# Minibinder mutations on a helix-and-strand face of lumazine synthase

The binder covers a patch of 6,7-dimethyl-8-ribityllumazine synthase from Pseudomonadota where a helical surface, mixing charged and nonpolar side chains, runs beside a strand. The binder's second and third helices lie against it. Every complex here is a model, and every binding outcome is a prediction drawn from those models, not a measurement.

Target sequence: MKDQLRIGLVIGSFHKEACETMRDAAKAEATRLGLEVNEERWVPGSMEKPLAVKRMLAKPTIDAVVTLGIIERGETGHGRTMGHAVIQALIQLQLAADKPVGVGILGPDILPEQIPARLVPYAQDAVRAVQVMLSQKAG

Starting binder, 75 residues: SRFKTPEDRRLYEELEALYRRLLRVVRSGARLSPAEDEEAYARYVRLSDRAFESGDEQAQQMALAVRNIFQFYPL

Folding the sequences together gives this model.
């Protein structure tokens, strides 16, 4: 019987090098916290995250999903609208699957100069949130 | 009594103080300056790293409460 909990990563390709940093930080934190990362999927951006997360959560080999990326606000503010819709969808997917979804998405209101210092902590926090929720299961 | 060590208790108290500081900002409708935001976030990162190194569940939960303010609320 396998006791190690397994997570999937869903990563947006927008700002690819930054998101690779986040992916690597999430994998390192998962190892440190005793979680196995057994699937990694890249999507174009945050609009595509909910469907990819839904598909991962449906797998019996996945106990939780961590999703990572960056949303920019844009001059018209459409990033805020997308950010709200994506977060609401991710909350509903977590509830529907009864499996945690950890969110490490920077923005839309983050300043560009803040991004480099927050990539690693945001990714780590998404994994930490999943670990805490998984550890609270009744048995 | 609810903490294994005095260090775990102090860690929780530092996180709780940071949580209360940030919550006051949110409730007031004020915003942190960029410098204040960076200072507060750097402090959060150090405290959260300690919480997850120590394994104290109460400190870990308080750290994630602080994280939720940074991630989901205007500061």
């Amino acid at each position: 019987m396998k006791d190690q909990l397994r997570i999937g990563l869903v990563i947006g390709s927008f700002h690819k090098e930054a998101c690779e940093t986040m992916r690597d930080a999430a994998k390192a934190e998962a190892t440190r916290l005793g979680l196995e990362v057994n699937e990694e999927r890249w999507v174009p951006g945050s609009m595509e995250k909910p469907l990819a997360v839904k598909r991962m959560l449906a797998k019996p080999t996945i106990d939780a999903v961590v999703t990572l990326g960056i949303i920019e606000r844009g001059e018209t503010g459409h990033g805020r609208t997308m950010g709200h819709a994506v977060i609401q969808a991710l909350i509903q997917l977590q509830l529907a699957a009864d499996k945690p979804v950890g969110v490490g998405i920077l923005g839309p209101d983050i300043l560009p100069e803040q991004i480099p210092a927050r990539l690693v902590p945001y990714a780590q926090d998404a994994v930490r949130a999943v670990q805490v929720m998984l550890s609270q299961k009744a048995g | 009594s609810r903490f294994k060590t005095p260090e775990d208790r102090r860690l929780y108290e530092e996180l709780e103080a940071l949580y209360r500081r940030l919550l006051r900002v949110v409730r007031s409708g004020a915003r942190l300056s960029p410098a204040e935001d960076e200072e507060a976030y750097a402090r959060y990162v150090r405290l959260s790293d300690r919480a997850f190194e120590s394994g104290d569940e109460q400190a870990q939960q308080m750290a994630l409460a602080v994280r939720n303010i940074f991630q989901f609320y205007p500061l």

Each variant is made from, and compared with, the incumbent, the best design so far.

## E38I, V45L and Q71R

Let's talk about E38I, V45L and Q71R. Binder Glu38 forms a salt bridge with target Arg118, Val45 rests on target Pro121, and Gln71 hydrogen-bonds to the target backbone at Val103. Together the mutations are predicted to hurt binding badly. No reliable complex emerges, and the blame cannot be divided among them.

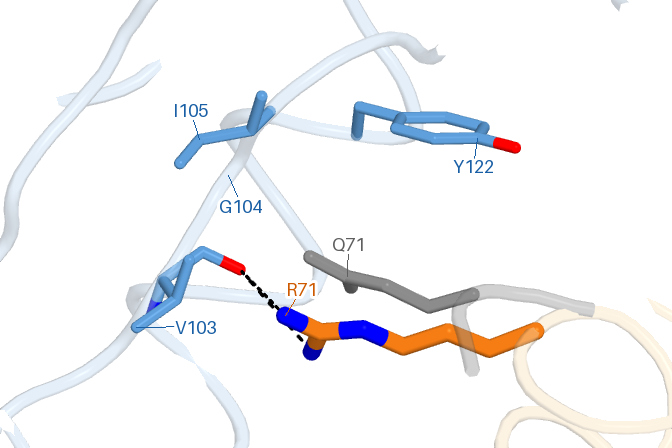
Q71R near target Val103, Ile105 and Tyr122, with the old side chain gray, the new one orange and target residues blue. Each close-up shows one of several predicted models, with close polar atoms joined by dashes; the text follows the consensus of the predictions, so the two can differ.

## D49N and Y73S

Binder Asp49 pairs with target Arg128, while Tyr73, in a loop, has no lasting target contact. Predicted binding strength for this variant is higher than the incumbent's, so both mutations carry forward. Asn49 holds Arg128 through a neutral hydrogen bond, and Ser73 stays off the target. Binder Gln71 moves its hydrogen bond to the backbone of target Ile105 and settles against Val103 and Tyr122. That rearrangement may help, but neither mutation is tested alone.

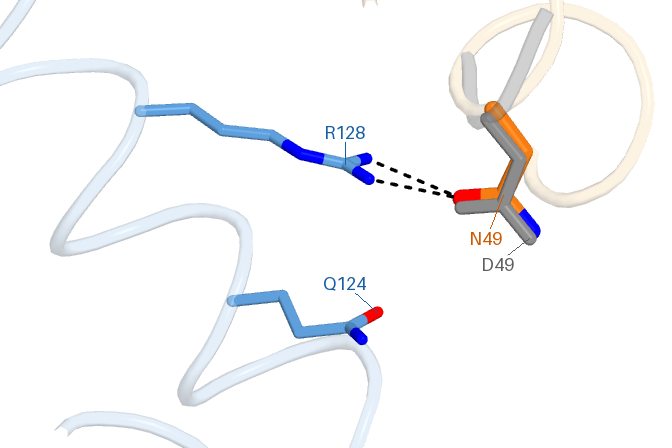
D49N beside target Gln124 and Arg128.

## D37L and Y41F

Binder Asp37 makes a salt bridge with target Arg118, and Tyr41 lies against Arg118, Pro121 and Tyr122. The sequence containing both mutations is predicted to bind far more loosely. Phe41 keeps the tyrosine's contacts, but Leu37 only grazes target Gln114 and Arg118, and binder Gln71 and Phe72 lose their packing against target Val103. The missing charge pair is a plausible cause.

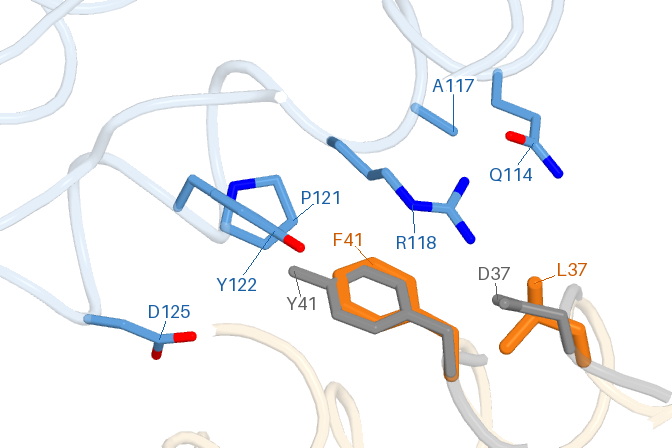
D37L and Y41F near target Gln114, Arg118, Pro121 and Tyr122.

## Y41F

Consider Y41F alone, which removes the hydroxyl from the binder ring covering target Arg118, Pro121 and Tyr122. It leaves predicted binding about unchanged and is not adopted. Phenylalanine covers the same residues, suggesting that the ring does the work and that D37L drives the previous loss.

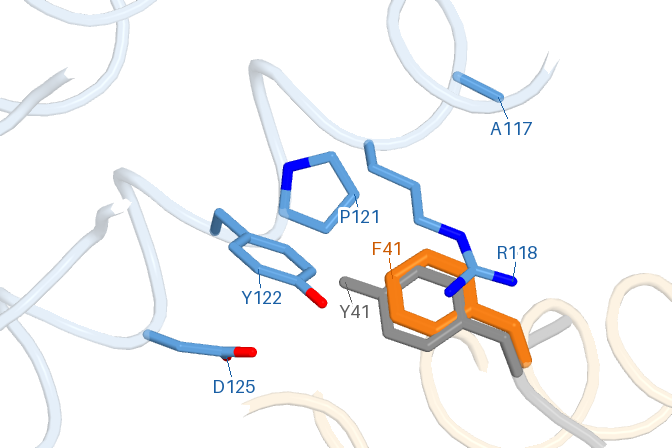
Y41F against target Arg118, Pro121 and Tyr122.

## Y44H

Binder Tyr44 both leans on target Asp125 and hydrogen-bonds to it. Computed binding strength with Y44H exceeds the incumbent's, and the mutation is kept. His44 retains the hydrogen bond without the packing. A smaller, more polar ring may suit the carboxylate better, though the contacts alone do not explain the gain.

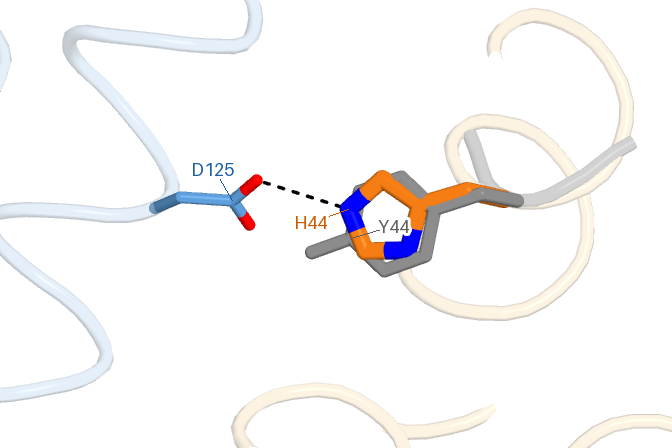
Y44H next to target Asp125.

## Y41K and F52E

Binder Tyr41 covers target Arg118, Pro121 and Tyr122, and Phe52 rests on target Arg128 and Val132. With both rings replaced by charged side chains, the sequence is expected to bind much more weakly. The model finds no convincing placement. Lost nonpolar packing is a likely reason, and lysine could also repel Arg118, but the two mutations' effects cannot be separated.

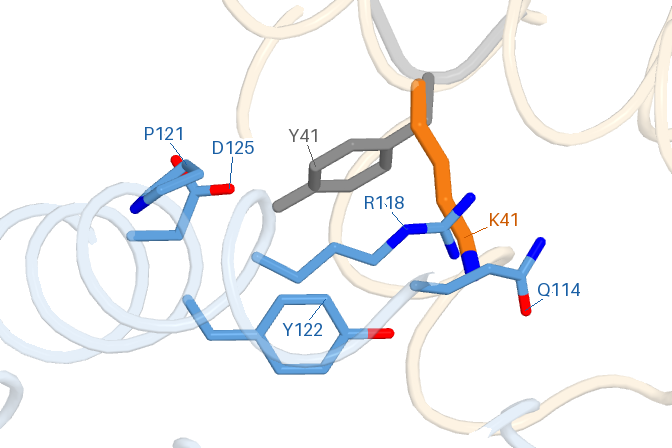
Y41K, laid onto the incumbent's pose, near target Arg118, Pro121 and Tyr122.

## D37T

Next is D37T, which replaces the binder aspartate paired with target Arg118. It is predicted to hurt binding severely. Thr37 merely brushes target Gln114 and Arg118, so a small polar group appears to be no substitute for the negative charge.

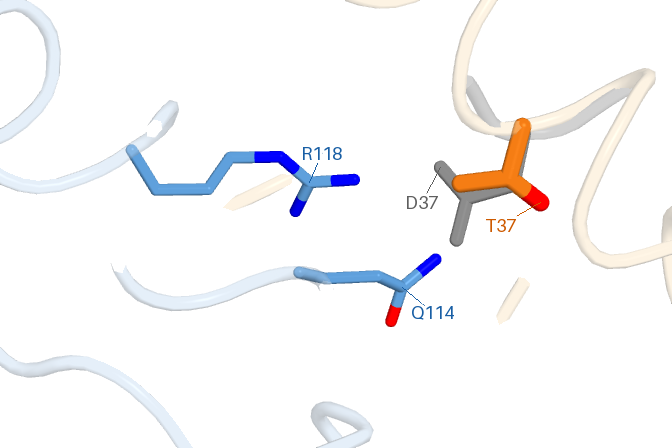
D37T near target Gln114 and Arg118.

## D37L

D37L alone puts a nonpolar side chain in place of that same aspartate facing target Arg118. Predicted binding strength falls below the incumbent's, and Asp37 stays. Leu37 scarcely reaches target Gln114 and Arg118, and binder Pro34 loses contact with target Leu111. Binder Glu38 picks up a salt bridge to Arg118, which may explain why the loss is milder than with threonine.

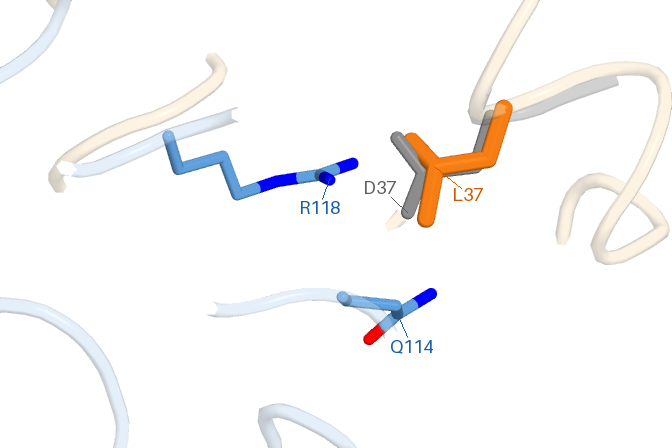
D37L near target Gln114 and Arg118.

## Y41F, F52W and L64I

Binder Tyr41 sits on target Arg118, Pro121 and Tyr122, Phe52 on Arg128 and Val132, and Leu64 on Arg128, Ala129 and Val132. The sequence containing all three mutations is predicted to bind more tightly and becomes the incumbent.

Trp52 keeps the old contacts, reaches target Leu33 and hydrogen-bonds to target Gln131. Ile64 gives up Val132, Phe41 packs as before, and binder Pro34 leaves target Leu111. The larger indole, with its hydrogen-bond donor, is an attractive explanation, but no variant isolates it.

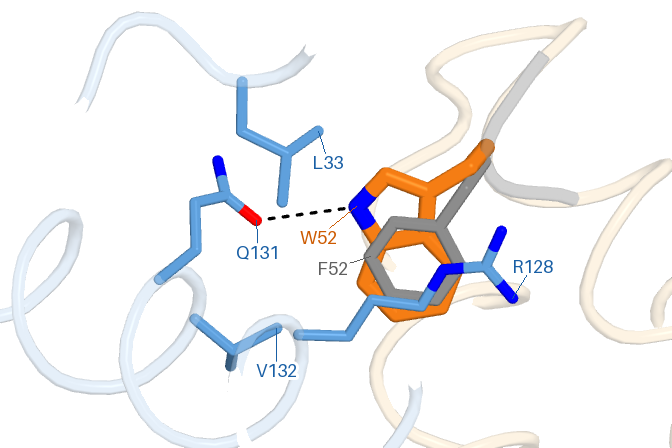
F52W among target Leu33, Arg128, Gln131 and Val132.

## N49W

Take N49W, at the binder asparagine that hydrogen-bonds to target Arg128. It does heavy damage to predicted binding, and no dependable pose is found. Aspartate and asparagine both offer the arginine an oxygen. Tryptophan offers none and may also be too bulky.

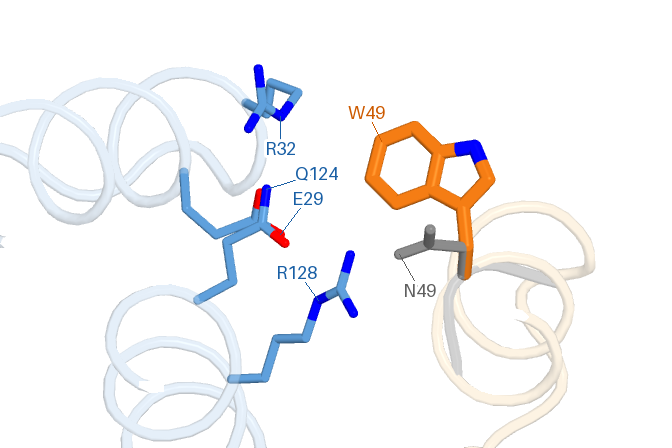
N49W, laid onto the incumbent's pose, near target Gln124 and Arg128.

## Q60K

Binder Gln60 makes only glancing contact with target Val132. Modelled binding strength for Q60K is roughly level with the incumbent's, which stays. Lys60 skims target Gln131 and Val132, so the position looks peripheral. Binder Trp52 loses its hydrogen bond to Gln131, hinting that this bond is dispensable.

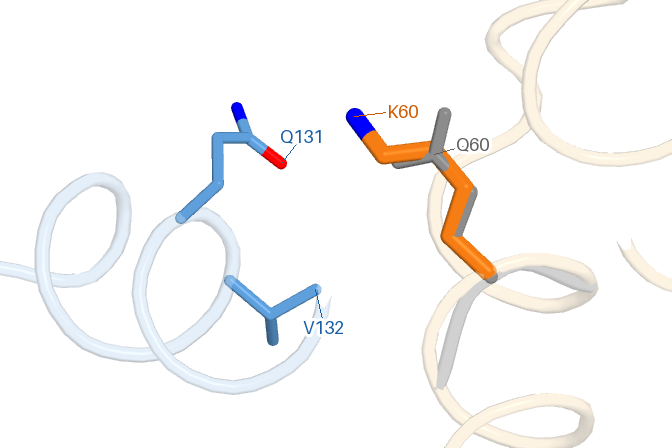
Q60K beside target Gln131 and Val132.

## S48D

Binder Ser48 hydrogen-bonds to target Arg128. The sequence containing S48D is predicted to bind far more loosely, with no trustworthy pose. Aspartate might seem a natural partner for the arginine, but target Asp125 is also close, so repulsion or crowding may outweigh the attraction.

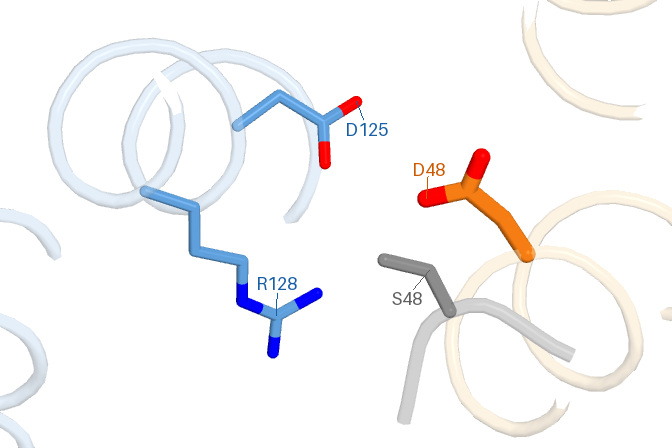
S48D near target Asp125 and Arg128.

## Q71Y

Now for Q71Y, where the binder's glutamine touches target Val103 and hydrogen-bonds to the backbone of Ile105. It sharply weakens predicted binding. Tyr71 lies against target Val103, Gly104 and Tyr122 but makes no backbone bond. Binder Ser48 also loses its bond to target Arg128, and binder Phe72 comes off Val103. The ring's packing apparently cannot replace the amide's hold on the strand.

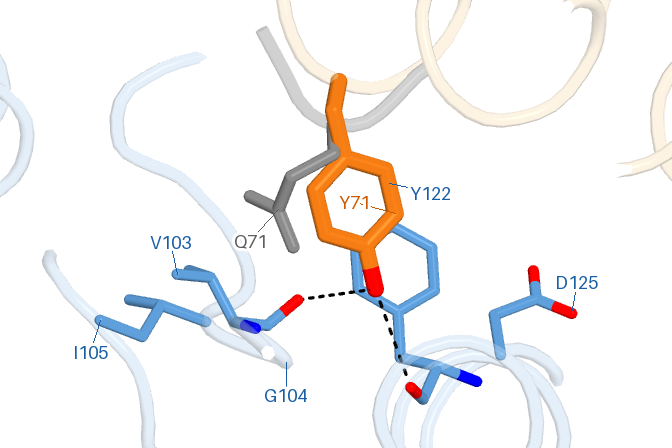
Q71Y against target Val103, Gly104, Ile105 and Tyr122.

## R67F

Binder Arg67 hydrogen-bonds to the backbone of target Val103 and lies along target Asp125. Expected binding strength for R67F is far below the incumbent's, and the binder has no credible placement. Phenylalanine cannot donate that bond and probably makes a poor neighbor for the carboxylate.

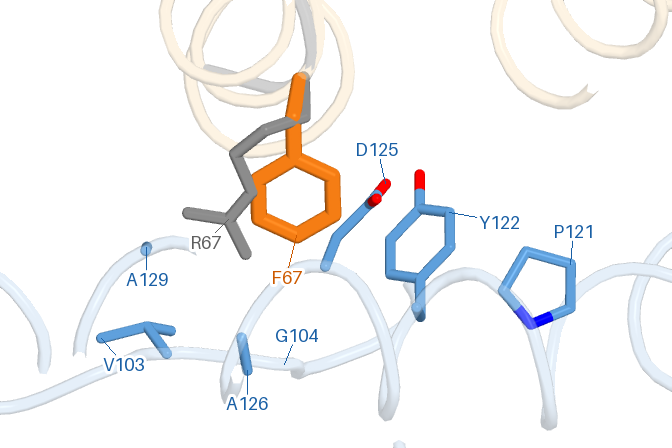
R67F, laid onto the incumbent's pose, near target Val103, Tyr122 and Asp125.

## Q61S

Binder Gln61 lightly touches target Val132 and Gln136. The sequence containing Q61S is predicted to bind much more loosely. The shorter Ser61 makes no persistent target contact, but losing such faint contacts does not explain so large a drop.

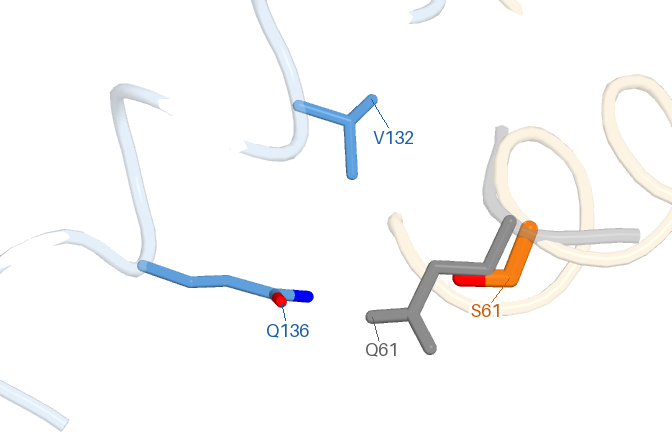
Q61S near target Val132 and Gln136.

## S48K and R67W

Let's talk about S48K and R67W. Binder Ser48 bonds to target Arg128, while Arg67 bonds to the target backbone at Val103 and rests on Asp125. The pair is predicted to hurt binding greatly.

Lys48 touches target Pro121, hydrogen-bonds to Gln124 and forms a salt bridge with Asp125, but brings its positive charge close to Arg128. Trp67 lies on target Tyr122 and Asp125 without the backbone bond. Binder Trp52 loses target Leu33, and binder Ile64 trades Arg128 for Val132. Either mutation could be responsible, as both echo earlier losses at these positions.

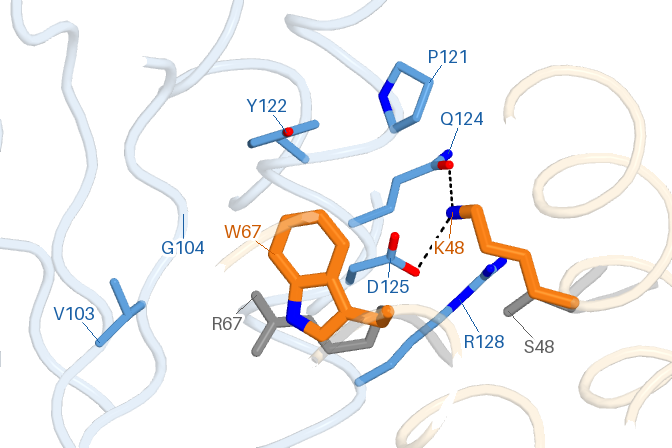
S48K and R67W near target Val103, Tyr122, Asp125 and Arg128.

## What this target wants

The best design carries Y41F, Y44H, D49N, F52W, L64I and Y73S. Its modelled interface is confident, and its predicted binding is far better than the starting binder's.

Final binder: SRFKTPEDRRLYEELEALYRRLLRVVRSGARLSPAEDEEAFARHVRLSNRAWESGDEQAQQMAIAVRNIFQFSPL

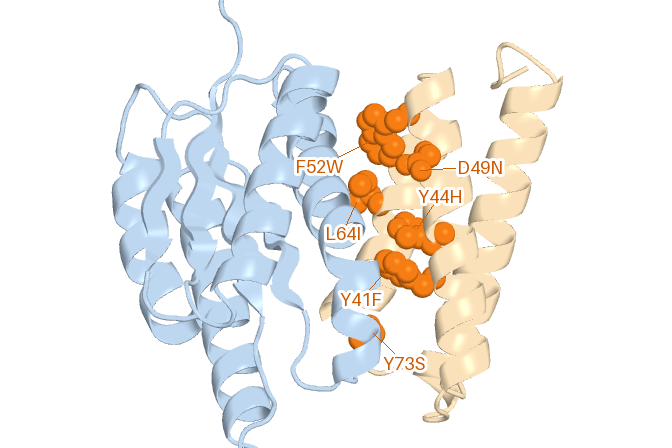
The final complex, with the target pale blue, the binder pale orange and side chains that differ from the start as orange spheres.

The predictions favor an acid at binder position 37, supported by Glu38, to pair with target Arg118. They favor an aromatic ring at 41, hydroxyl optional, beside Val45 over target Pro121, and histidine at 44 facing target Asp125. Target Arg128 is best served by small, neutral hydrogen-bonding partners, Ser48 and Asn49, with binder Trp52 and Ile64 packing around it, although Asn49, Trp52 and Ile64 arrive only in combinations. Along the target strand, the models favor binder Arg67 and Gln71 bonding to the backbone, with Phe72 against target Ile87 and Val103.

The predictions argue against neutralizing binder position 37, placing a charge at 48, swapping the rings at 41 and 52 together for charges, or putting large aromatics at 49, 67 or 71. Position 60 tolerates lysine, but Gln61 is worth keeping despite its faint contacts.